Editing a minibinder against an NADPH oxidoreductase from Hexamita inflata

The starting design is an 86-residue helical minibinder that sits against an NADPH oxidoreductase from Hexamita inflata. All structures and binding outcomes here come from computed predictions, and none has been measured.

Target: MKTLVIVFHPDPKRSHRNSALLDHINKLSNTTIRTISSFDIDVKMEQELILCFERIIFQFPLFWYSVPACGKSYIDQVFTNEFSKCGLGERTTVLKGKHMKMVYTTGGPKSFYTQPMIVTQSWQMFAEYLGMIWEDPFVLYGGQDENLADQYSEQLAT

Starting design: QEEPMTPEMFQYYQEVLAAAEEMQEKDPQVVFSMKVVSRIARKVYRSRKIKNPEELKARILELLQTVAGAKSQEELDAFLDAADDN

The binder's opening loop and first helix, through M5, F10 and Y13, cover a largely nonpolar patch around target M45 and L49, bordered by R34. Its second helix faces the target's acidic D40, D42 and E48. Each mutant is compared with the baseline, the best design so far.

The first mutant carries P4L and Y13F. Binder P4 rests on target E48, while Y13 lies against R34 and M45 and hydrogen-bonds to R34. Predicted binding deteriorates. Both new residues keep the packing, but phenylalanine has no hydroxyl, and the lost hydrogen bond is a plausible cause.

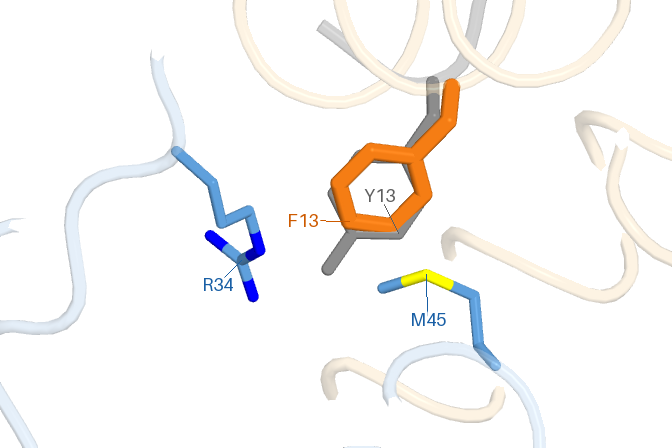
Y13F beside target R34 and M45, with the old side chain gray, the new one orange and target residues blue. In every panel, a dashed line is a polar contact in that particular model; the text counts only contacts that most of the models share.

F10Q and S38K replace a ring that touches target T32, R34 and L49 and a serine that hydrogen-bonds to D42. Relative to the baseline, modelled binding falls sharply. No reliable pose emerges. A polar amide probably suits the nonpolar patch poorly, although the lysine may share the blame.

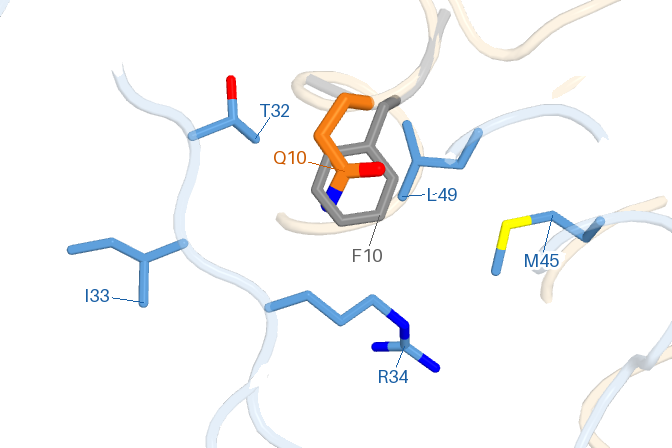
F10Q laid onto the baseline pose, near target T32, R34, M45 and L49.

F32M alters a binder residue that grazes target D40, and K35E one that lies against D42. Together they produce a predicted loss in binding. M32 remains peripheral, while E35 hardly reaches D42, perhaps because the two carboxylates repel.

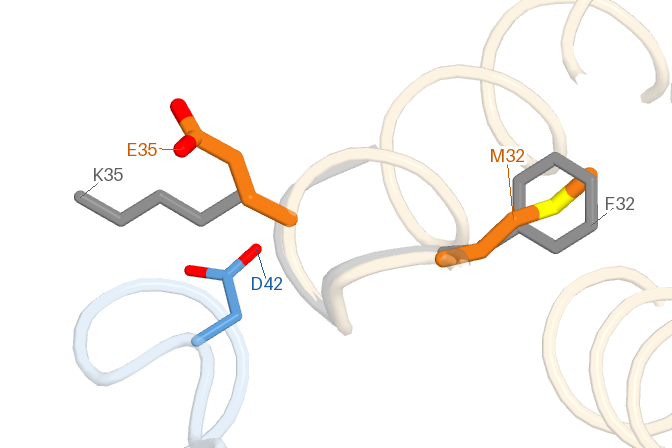
K35E and F32M, with target D42.

The next edits are M5Y and S33Y. Binder M5 nestles against target M45 and L49 and makes a backbone hydrogen bond to E48, whereas S33 only brushes D40. The model expects greatly diminished binding. It cannot place the binder with confidence, so crowding by either ring is only a conjecture.

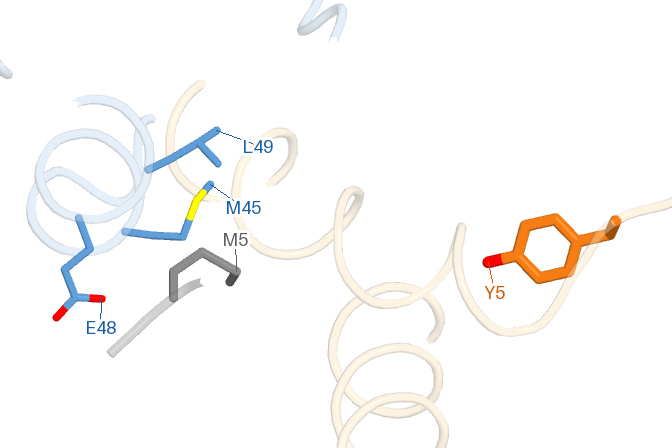
M5Y laid onto the baseline pose, near target M45, E48 and L49.

S33R changes that same serine, and M34A shortens a residue that contacts target D40 and I41 and bonds to D40 through its backbone. Predicted binding improves, and both edits enter the baseline. Binder R33 lies along D40 and forms a salt bridge with it, while A34 keeps methionine's contacts. Charge pairing may explain the gain, but the two edits are not separated.

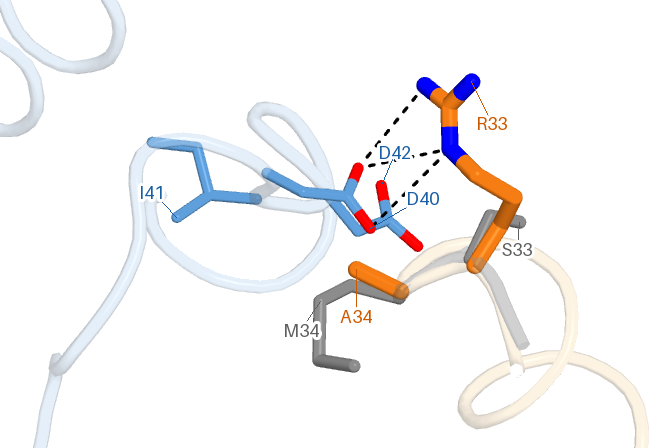
M34A and S33R, with target D40, I41 and D42.

S38Y replaces the serine bonded to target D42, and G69A alters a third-helix position with no lasting target contact. Computed binding drops steeply. The binder has no dependable pose, which leaves open whether the tyrosine disturbs the interface or the alanine disturbs the fold.

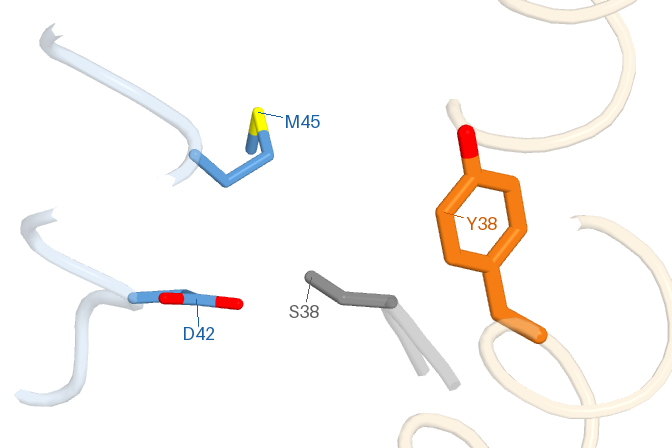
S38Y laid onto the baseline pose, near target D42 and M45.

F10W enlarges the ring on target T32, R34 and L49, and R33K swaps the salt-bridge partner of D40. Introduced into the baseline, they produce a large predicted loss. Again no convincing pose is found. Since lysine keeps the positive charge, a poor fit for the larger ring seems the likelier cause.

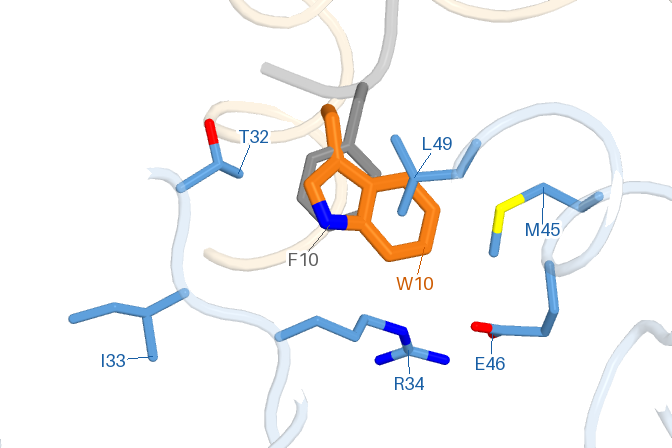
F10W laid onto the baseline pose, near target T32, R34, M45 and L49.

P4V changes the proline on target E48, and S38G removes the side chain bonded to D42. Given these edits, the model expects weaker binding. V4 still touches E48, but G38 makes no persistent contact. The missing hydrogen bond, or glycine's tendency to loosen a helix, could account for this.

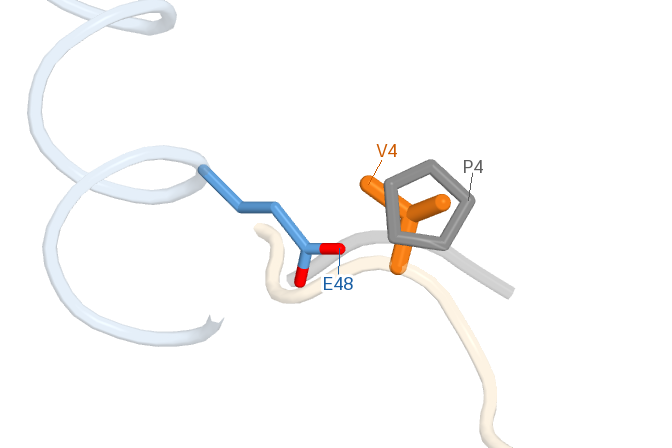
P4V beside target E48.

The next mutant pairs P7F with K35Y. In the baseline, P7 touches target C52 and F53, and K35 touches D42. Predicted binding declines. F7 keeps F53 and trades C52 for target K2 and T32, Y35 scarcely meets D42, and binder M5 leaves L49. The new contacts apparently fail to repay those lost.

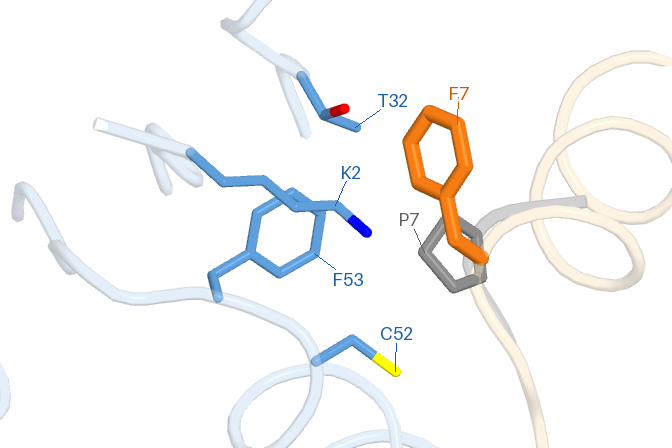
P7F among target K2, T32, C52 and F53.

E2L and M9L alter two binder residues that have no stable contact with the target. Modelled binding deteriorates greatly. The binder shifts, with L2 reaching target K44, Q47, E82 and F83, and P4 moving from E48 to L51. M5 loses its bond to E48, P7 leaves C52, and L9 stays out of contact. A newly hydrophobic tip may be drawing the binder out of its original seat.

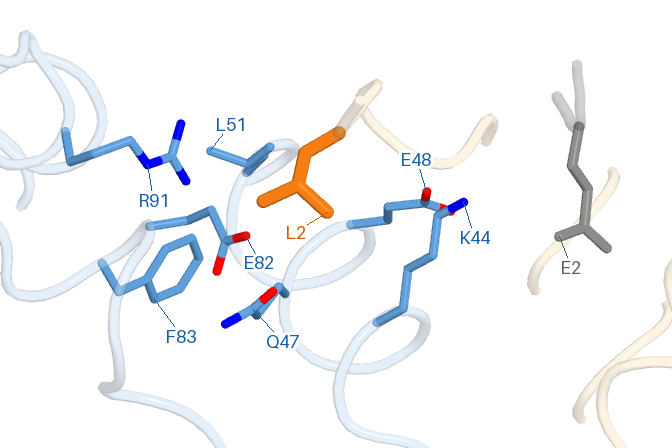
E2L with the old binder laid onto the new pose, near target K44, Q47, E82 and F83.

K35R and S38D change two residues that meet target D42, one by packing and one by a hydrogen bond. They produce a loss in computed binding. R35 barely reaches D42, and D38 touches M45 but brings a negative charge close to D42, which is probably unfavorable. Binder F10 also gains contact with M45, while Y13 stops packing on R34.

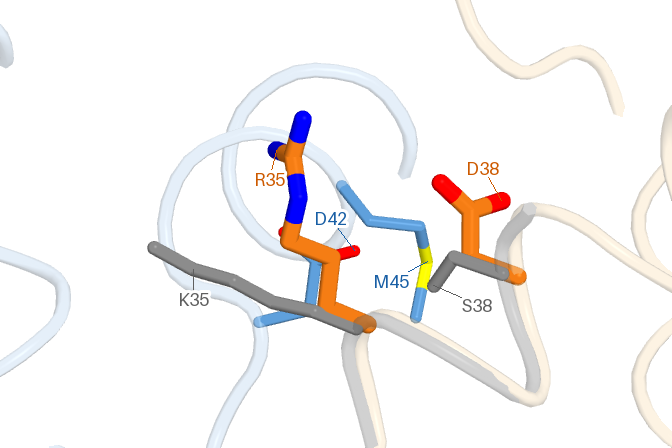
S38D and K35R, with target D42 and M45.

E25Y and R33H each replace a salt-bridge partner, of target K13 and D40 respectively. The model expects essentially unaltered binding, and the baseline stays. Y25 has no regular contact, H33 only skims D40, and binder A34 gains contact with D42. Neither bridge appears indispensable, which cautions against crediting the earlier gain to R33 alone.

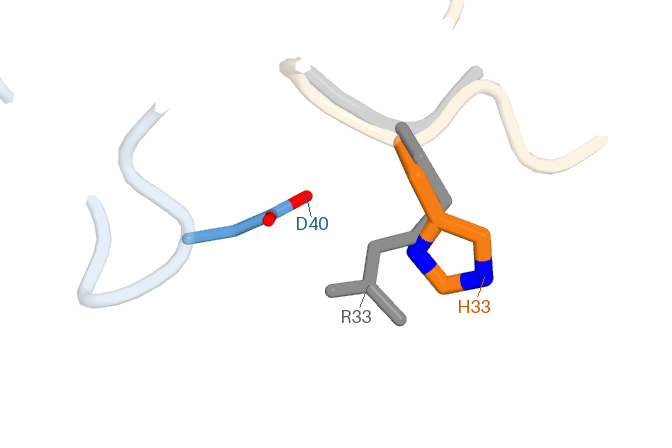
R33H beside target D40.

K35R is next combined with R42M, changing the lysine on target D42 and the binder arginine paired with E48. Predicted binding deteriorates severely. R35 again makes only marginal contact, and M42 makes none that lasts. The loss exceeds that of the other K35R mutant, suggesting that the charge at binder position 42 matters.

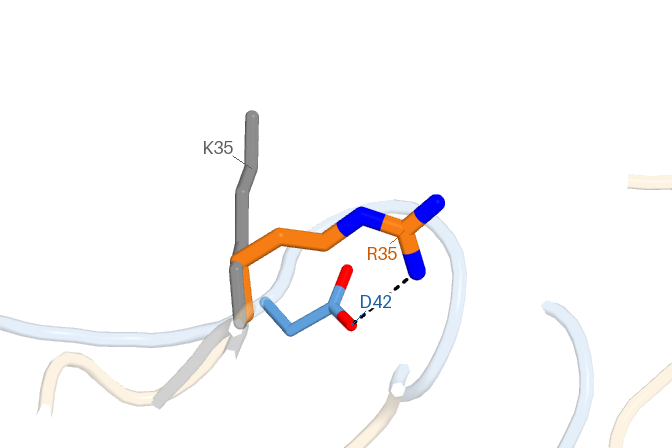
K35R beside target D42.

M5L and F10R replace the methionine on target M45 and L49 and the ring on T32, R34 and L49. Relative to the baseline, expected binding is far weaker. No trustworthy pose results. Arginine would put a charge on the nonpolar patch near target R34, though leucine's branched shape could also fit badly.

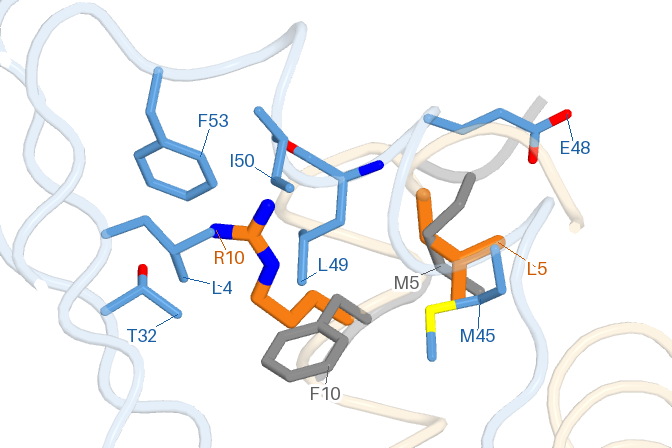
F10R and M5L laid onto the baseline pose, near target T32, M45, L49 and F53.

L17E changes a leucine that just brushes target R34, and S38H the serine bonded to D42. The pair produces a predicted gain in binding and joins the baseline. E17 forms a salt bridge with R34, although binder Y13 no longer packs there. H38 keeps the hydrogen bond to D42 and adds contact with M45. Both residues complement their neighbors, and either or both may be responsible.

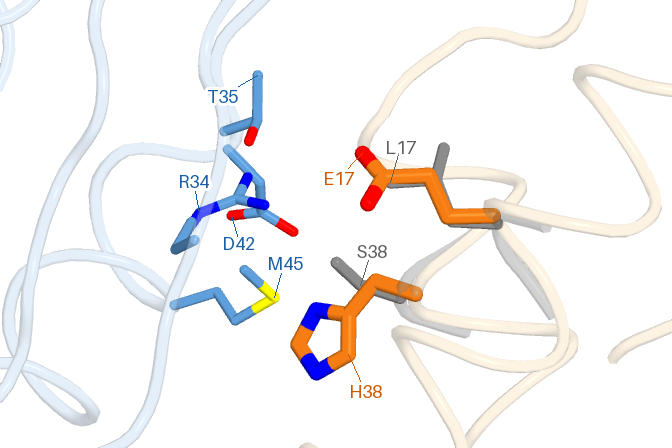
S38H and L17E, with target R34, T35, D42 and M45.

R33S and H38Y replace the arginine paired with target D40 and the histidine touching D42 and M45. The model expects diminished binding. S33 hardly touches D40, and Y38 keeps M45 but hydrogen-bonds to E48 instead of D42. Binder K35 gains a salt bridge to D42 and M5 packs against E48 and C52, but P4's contact and M5's backbone bond with E48 disappear. Tyrosine evidently can fit here, yet it may unsettle the opening loop.

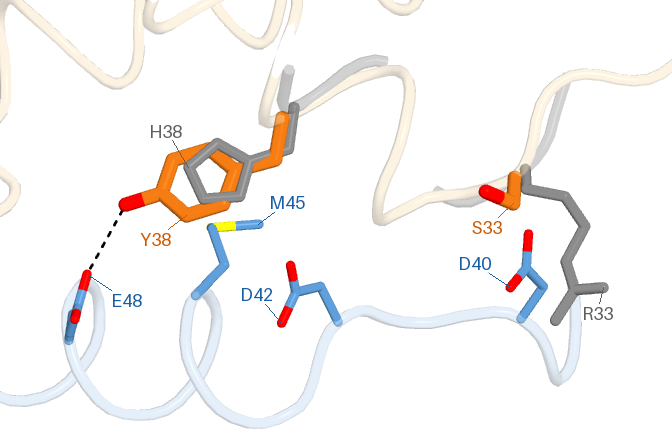
H38Y and R33S, with target D40, D42, M45 and E48.

The best design overall carries L17E, S33R, M34A and S38H. It has a confidently modelled interface and is predicted to bind better than the start.

Final design: QEEPMTPEMFQYYQEVEAAAEEMQEKDPQVVFRAKVVHRIARKVYRSRKIKNPEELKARILELLQTVAGAKSQEELDAFLDAADDN

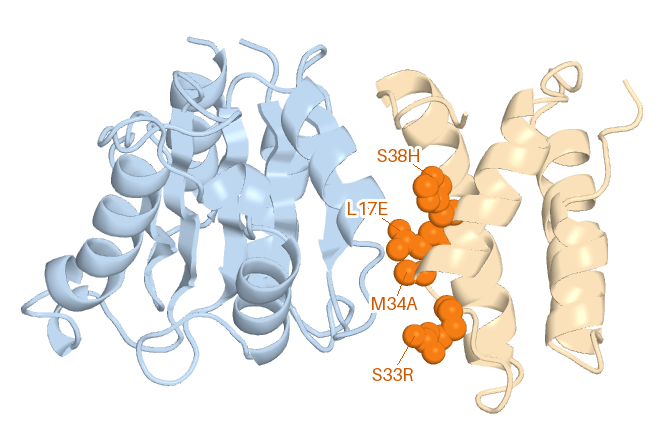
The final complex, with the target pale blue, the binder pale orange and side chains that differ from the start as orange spheres.

Because every mutant pairs two edits, the preferences at single positions are inferences. On the target's M45 and L49 patch, the predictions favor methionine at binder position 5 and phenylalanine at 10, with Y13 alongside. Every mutant that changes M5 or F10 loses a reliable pose, even with a similar side chain. They also favor keeping the prolines at 4 and 7, against target E48 and C52.

Around that patch, the predictions favor complementary polar groups: glutamate at binder position 17 for target R34, and histidine at 38 to bond with D42 while touching M45. Position 34 can be as small as alanine, since its hydrogen bond to target D40 comes from the backbone. Arginine at 33 suits D40, though its salt bridge appears dispensable, as does that of binder E25 with target K13. Lysine at 35 and arginine at 42 are best kept, although the R42 bridge to E48 is not among the final model's contacts. The changes to avoid are acidic side chains facing target D42, polar or bulkier residues at binder position 10, and a hydrophobic residue at position 2 that may shift the pose.